# Binder mutations against a bacterial TIGR04076 family protein

Target, a bacterial TIGR04076 family protein: MATDPGIGYRIIAVVTGVKGECSAGHKTGDRFDISCYDCGGLCGFFYHDMFPNLMTFQFGGDLPWWDGNTITVQCPDMDNQVTIRLEREMRT

Starting minibinder: PKFKDDKERYAYMAGLAAGHIDKFYDKNPNNMDLVMDYYKEMADKFYLAIKNKDYESFYKEYQ

Here is the predicted structure of the unmutated complex.
């Protein structure tokens, strides 16, 4: 797959909640790296839905409803909704 | 478009991205490799727009 070019922030995803059963197998407490160049094992539907926010977050942007370097995003599958917390940090 | 601050500008840019991503995904629902390549191209352009403060090029491409 494409190599991560190392631009923008490093982002750590933590699954903080799962409503029902996630078909991609996500469980509360799962932790993984994620970026615009590597889905980190996130289910494709969720990754697709969150991608505009992920992109803005990785490259140092802010949205009016965000607070600092931590955001929460949710899968649009209302029956099996996965909630993740993203934390960005400067790459070293 | 005019913005009070960068937060409003980035929200606008994310909204443009969302529209194009939805359209591309709908046209290619069974080809995730192609979809991922599209995401990476968009990410590169978003990064360059912020880095170079050349938001107008991003608007023109994704409006």
């Amino acid at each position: 797959m494409a190599t991560d070019p190392g631009i923008g922030y490093r982002i750590i995803a933590v699954v903080t909640g799962v409503k029902g059963e996630c078909s991609a197998g996500h469980k509360t407490g799962d932790r993984f790296d994620i970026s615009c160049y590597d889905c980190g094992g996130l289910c494709g539907f969720f990754y697709h839905d969150m991608f505009p926010n992920l992109m803005t977050f990785q490259f140092g942007g802010d949205l009016p409803w965000w607070d600092g370097n931590t955001i929460t995003v949710q899968c649009p599958d209302m029956d099996n909704q996965v909630t993740i917390r993203l934390e960005r940090e400067m790459r070293t | 478009p005019k913005f009070k601050d960068d937060k409003e500008r980035y929200a606008y840019m994310a909204g443009l991205a969302a529209g194009h991503i939805d359209k591309f995904y709908d046209k290619n629902p069974n080809n995730m490799d192609l979809v991922m390549d599209y995401y990476k191209e968009m990410a590169d352009k978003f990064y360059l727009a912020i880095k170079n403060k050349d938001y107008e090029s991003f608007y023109k491409e994704y409006q």

All structures and changes in binding described here were computed, not measured.

## The contacts around target Met55, Phe59 and His48

Phe46→Val left predicted binding essentially unchanged relative to the starting design, which stayed the incumbent. On the binder's second helix, Phe46 had rested against target Met55, Thr56 and Phe59. Valine kept Met55 and Phe59 but lost Thr56, while binder Ala14 picked up Met55 and Thr56 amid other small shifts. A smaller nonpolar group apparently covered this patch adequately.

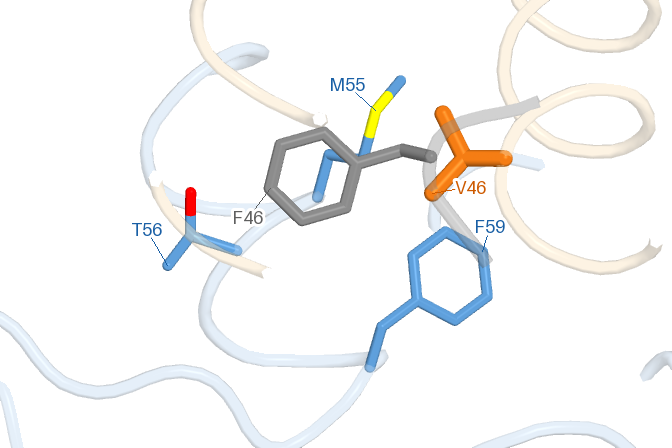
Phe46→Val beside target Met55, Thr56 and Phe59, with the old side chain in gray, the new one in orange and target residues in blue. Only one of the repeated predictions is pictured each time, with dashes for its possible hydrogen bonds; the description keeps to bonds found in a majority of the models.

The binder bearing Tyr25→Glu was predicted to hold the target far less well than the incumbent. Tyr25, on the first helix, had lain against target His48, and the mutant had no reliable binding position. A short, charged side chain was probably a poor substitute for the broad ring.

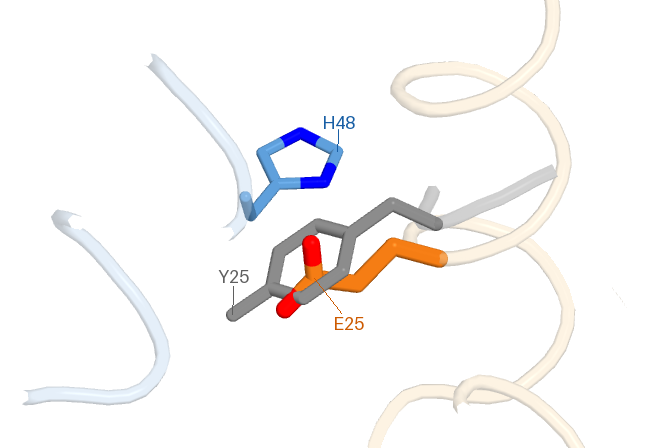
Tyr25→Glu beside target His48.

The pair Ala17→Thr/Phe46→Gln fell far behind the incumbent in predicted binding, and its placement was uncertain. Ala17, on the first helix, had only grazed target Pro52 and Met55. Threonine may have crowded that spot, or glutamine's polar amide may have suited target Met55 and Phe59 poorly. The two effects could not be separated.

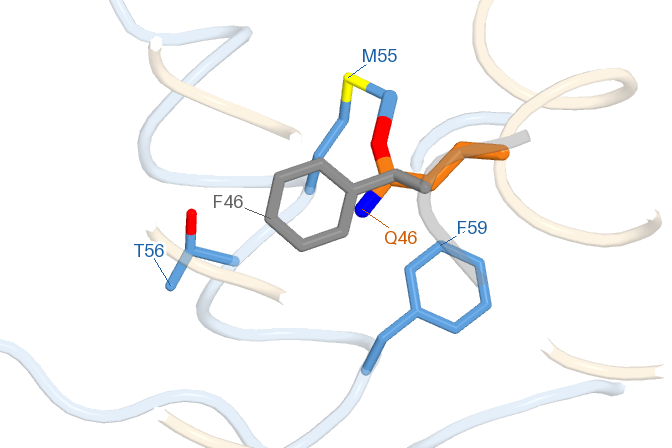
Phe46→Gln with target Met55, Thr56 and Phe59.

## The second helix and its surroundings

For the Ala43→Met mutant, the modelled interface bound far more weakly. Ala43, on the second helix, had nestled against target Cys36, Tyr37 and Phe59, and with methionine no dependable complex emerged. The likely reason was size: a space fitted by a methyl group may not admit a long side chain, even a hydrophobic one.

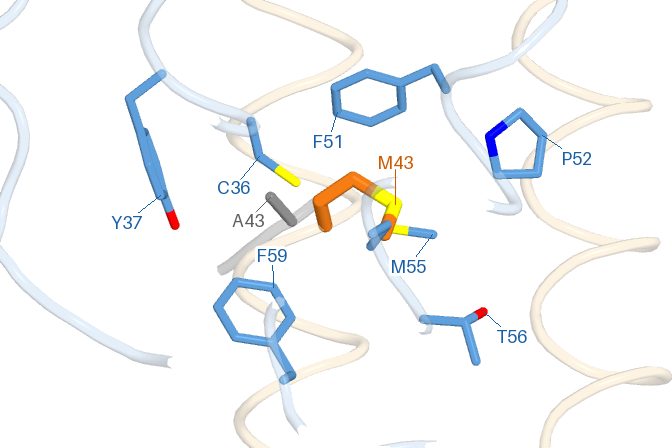
Ala43→Met, overlaid on the incumbent's pose, among target residues including Cys36, Tyr37 and Phe59.

With Tyr47→Arg, predicted binding deteriorated sharply relative to the incumbent. The binder's Tyr47, a turn beyond Ala43, had leaned on target Ile7 and Phe59, whereas the mutant could not be placed with confidence. Arginine has the reach, but its charged tip was presumably ill suited to these nonpolar partners.

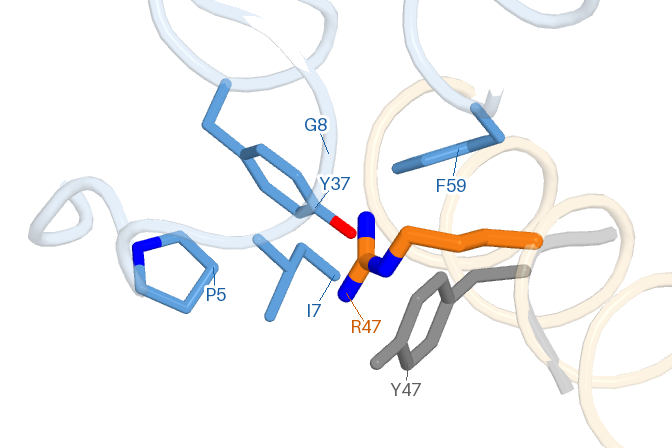
Tyr47→Arg, overlaid on the incumbent's pose, near target Ile7, Tyr37 and Phe59.

The binder carrying Tyr10→Asn/Phe46→Thr was expected to bind much worse than the incumbent and found no convincing pose. Tyr10, on the first helix, had covered target Thr56, Gly61 and Asp62, next to the patch held by binder Phe46. Both rings gave way to small polar groups. Threonine is shaped like the tolerated valine, so its hydroxyl may have mattered, but losing the ring at position 10 could equally have been responsible.

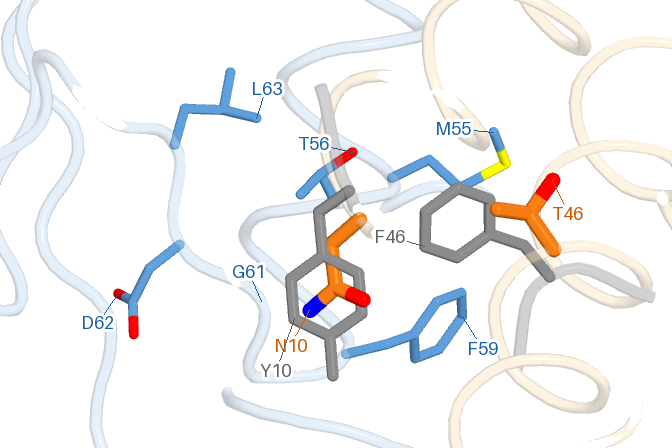
Tyr10→Asn/Phe46→Thr, overlaid on the incumbent's pose, with target Met55, Thr56, Phe59, Gly61 and Asp62.

Tyr25→Thr/Asp44→Phe underperformed the incumbent by a wide predicted margin, with no trustworthy placement. The mutations removed the ring that had met target His48 and the second-helix carboxylate that had hydrogen-bonded to target Tyr37. The result agreed with the earlier sensitivity of binder position 25, but did not show what the hydrogen bond alone was worth.

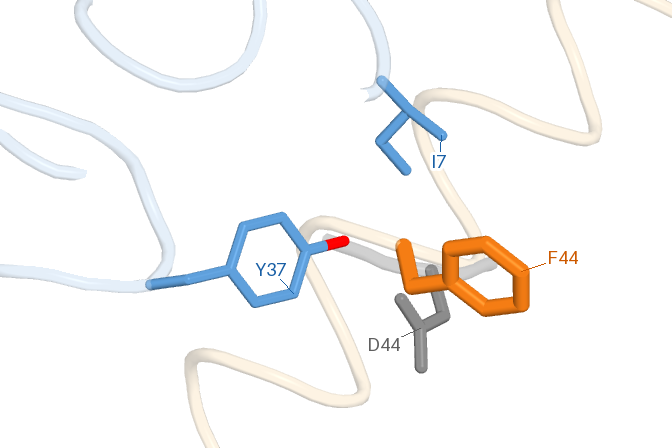
Asp44→Phe, overlaid on the incumbent's pose, beside target Ile7 and Tyr37.

For the Phe46→Arg mutant, computed binding was far poorer, and the binder's position was unresolved. This single mutation put a charge where the ring had met target Met55, Thr56 and Phe59. Since valine had been accepted there, the trouble was probably the cost of taking a charged group out of water, more than the loss of an aromatic ring.

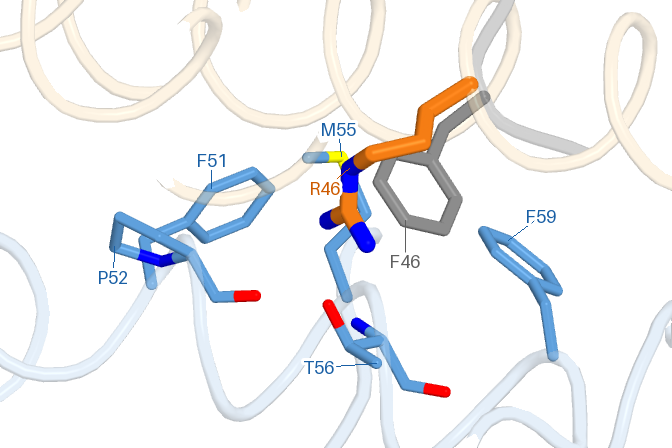
Phe46→Arg, overlaid on the incumbent's pose, among target residues including Met55, Thr56 and Phe59.

## The target's loops

Under Lys7→Met/Tyr10→Phe, predicted binding stayed about level with the incumbent, and the pair was not kept. At the start of the first helix, methionine touched target Asp62, Leu63 and Pro64 just as lysine had. Phenylalanine retained target Thr56 and Gly61 but let go of Asp62. Both replacements preserved the general shape, suggesting that the lysine's charge and the tyrosine's hydroxyl were dispensable here.

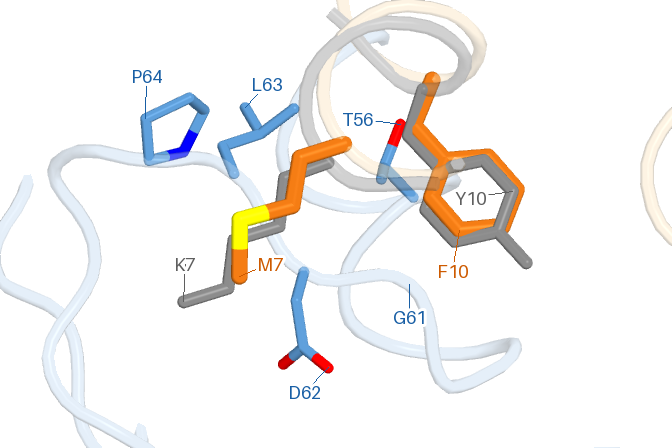
Lys7→Met/Tyr10→Phe along target Thr56, Gly61, Asp62, Leu63 and Pro64.

The binder bearing Lys7→Ser/Lys40→Phe was predicted to attach far more weakly than the incumbent, and no credible pose was found. Serine was probably too short to reproduce the contacts of Lys7 with target Asp62, Leu63 and Pro64. On the second helix, a rigid ring replaced the flexible Lys40, which had touched target Ala2 and Tyr37. Either mutation could have caused the loss.

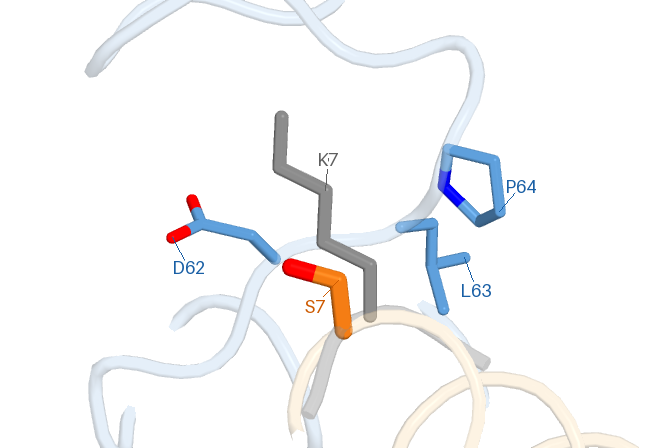
Lys7→Ser, overlaid on the incumbent's pose, next to target Asp62, Leu63 and Pro64.

Ala43→Val trailed far behind the incumbent in predicted binding, leaving the complex poorly defined. Valine adds only two methyl groups, but it branches close to the backbone and is less comfortable in a helix. Together with the methionine result, this suggested that target Cys36, Tyr37 and Phe59 left little room for anything larger than alanine.

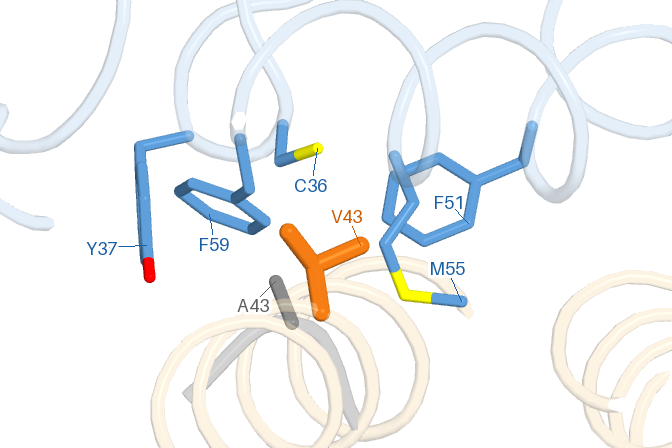
Ala43→Val, overlaid on the incumbent's pose, among target residues including Cys36, Tyr37 and Phe59.

## Along the target's helices and neighboring loops

For the Ala18→Lys/Tyr39→His mutant, the interface was predicted to bind better, and it became the incumbent. On the first helix, Lys18 kept alanine's contact with target Pro52 and added a salt bridge to target Asp49. On the second, His39 sat against target Tyr47, His48 and Phe51 as tyrosine had, but without the hydrogen bond to His48.

Nearby, binder Tyr25 gained contacts with target Gly44 and Phe45, and binder Ile21 lost target Pro52. Binder Asp22 gave up its own hydrogen bond to His48 and ended up near the like-charged Asp49. The salt bridge and the wider coverage by Tyr25 may have outweighed these costs, though neither mutation could be credited alone.

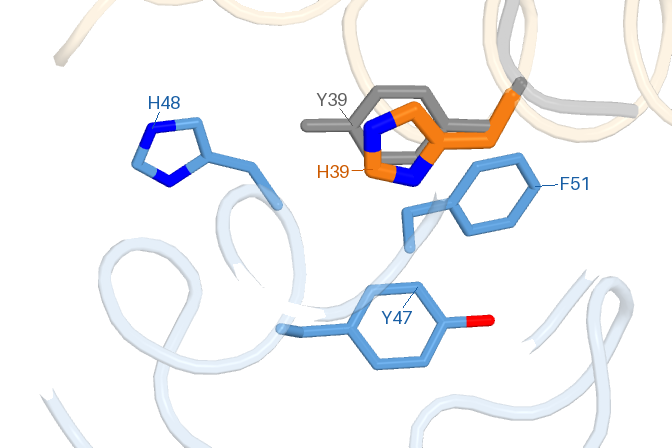
Tyr39→His against target Tyr47, His48 and Phe51.

With Asp44→Trp/Tyr47→Leu, computed binding dropped steeply relative to the new incumbent, and the pose was unreliable. Tryptophan put a bulky ring in place of the hydrogen-bond partner of target Tyr37. Leucine, though nonpolar, may have been too short to span target Ile7 and Phe59 as the binder's tyrosine had. Which mattered more remained open.

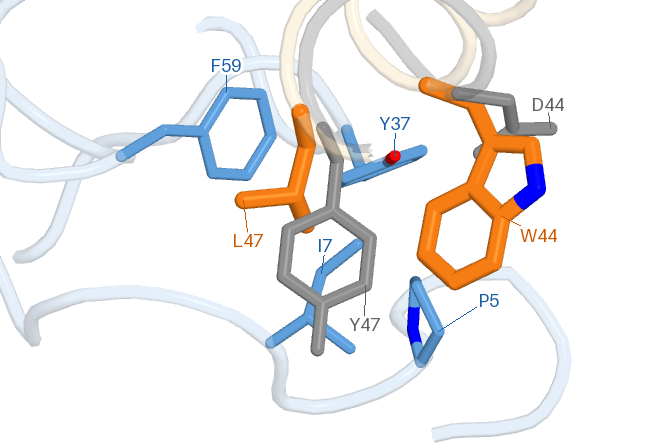
Asp44→Trp/Tyr47→Leu, overlaid on the incumbent's pose, near target Ile7, Tyr37 and Phe59.

The binder carrying Lys40→Tyr/Phe46→Gly was expected to bind far worse than the incumbent, and it docked in a different way. Lys40 had rested on target Tyr37, but the new tyrosine met target Pro52 instead. Gly46 only brushed target Met55, where phenylalanine had also covered Thr56 and Phe59. Removing that side chain plausibly cost an anchor and loosened the helix, although the mutation at position 40 may also have driven the shift.

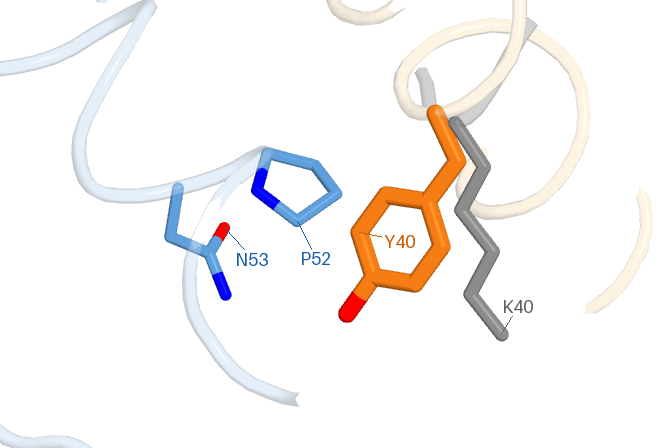
Lys40→Tyr near target Pro52 and Asn53, with the earlier binder overlaid on the mutant's pose.

Ala14→Tyr outperformed the incumbent in predicted binding and took its place. Ala14, on the first helix, had scarcely reached target Pro52 and Thr56, whereas tyrosine lay against target Pro52, Asn53, Leu63 and Trp65. The ring appeared to fill unused space between the target's helix and the following loop.

Binder Ala11 also came to touch target Pro64, and binder Lys7 traded its contact with target Leu63 for a salt bridge to Asp62. The bridge from binder Lys18 to target Asp49 disappeared, suggesting that it was not essential.

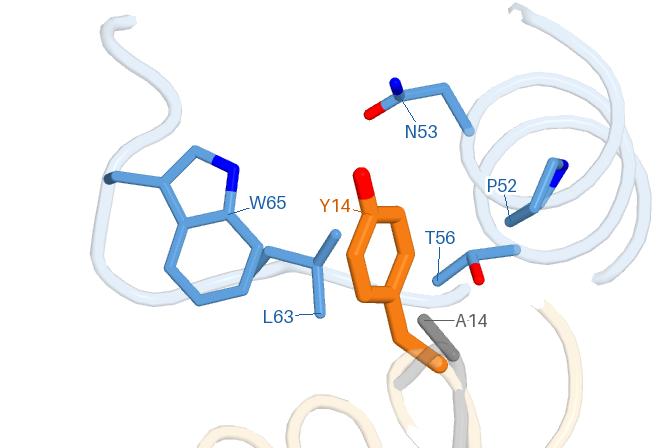
Ala14→Tyr with target Pro52, Asn53, Thr56, Leu63 and Trp65.

For the Ala11→Leu/Phe46→Tyr mutant, modelled binding was about the same as the incumbent's, so neither mutation was carried forward. On the first helix, leucine added target Leu63 to alanine's contacts with Pro64 and Trp65. Tyr46 met target Met55, Thr56 and Phe59 as phenylalanine had, its ring apparently preserving the nonpolar contact despite the hydroxyl. Binder Tyr10 and Ile21 regained target Thr56 and Pro52 respectively, while binder Ala43 lost target Phe59. The extra contacts brought no clear net gain.

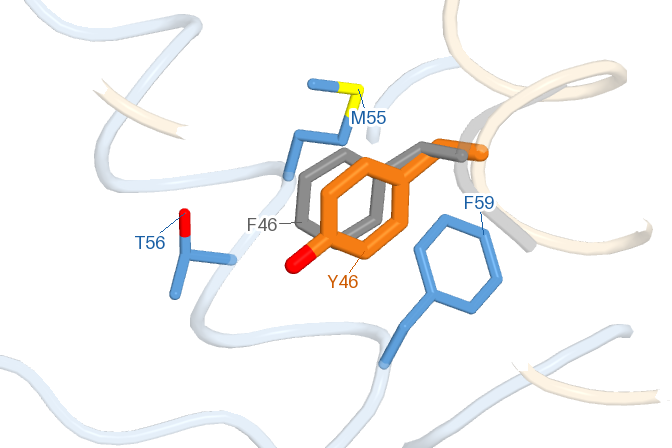
Phe46→Tyr against target Met55, Thr56 and Phe59.

## The assembled interface

The best design carried Ala14→Tyr/Ala18→Lys/Tyr39→His. It was predicted to bind far better than the starting design, with a confidently modelled interface.

Final sequence: PKFKDDKERYAYMYGLAKGHIDKFYDKNPNNMDLVMDYHKEMADKFYLAIKNKDYESFYKEYQ

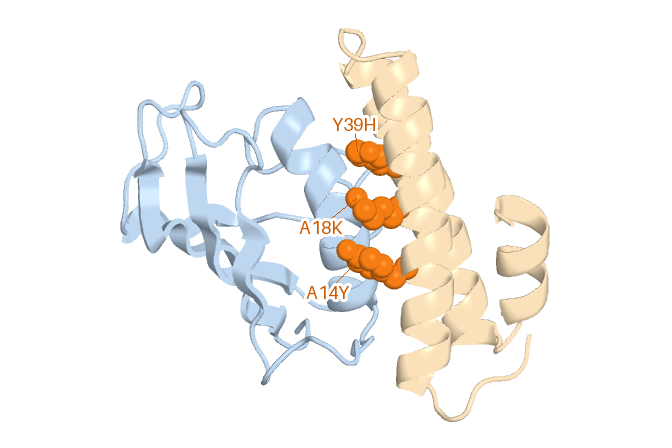
The whole final complex, with the target in pale blue, the binder in pale orange and the side chains that differ from the start as orange spheres.

The predictions favored nonpolar coverage of target Met55 and Phe59. At binder position 46, phenylalanine and valine both served, as did tyrosine in a double mutant, while arginine was strongly disfavored. Position 43 needed to stay as small as alanine against target Cys36, Tyr37 and Phe59. Tyrosine was favored at binder positions 25, against target His48, and 47, against target Ile7 and Phe59. The clearest gain from one mutation came from tyrosine at position 14, reaching target Pro52, Asn53, Leu63 and Trp65.

Lys18 and His39 were favored as a pair. Binder positions 7 and 10 accepted replacements of similar shape, and position 11 accepted leucine. Lys40 and Asp44, both beside target Tyr37, appeared safest left alone, although they were only ever changed in double mutants. Above all, the predictions argued against added bulk at position 43, glutamate at 25, and arginine at 46 or 47.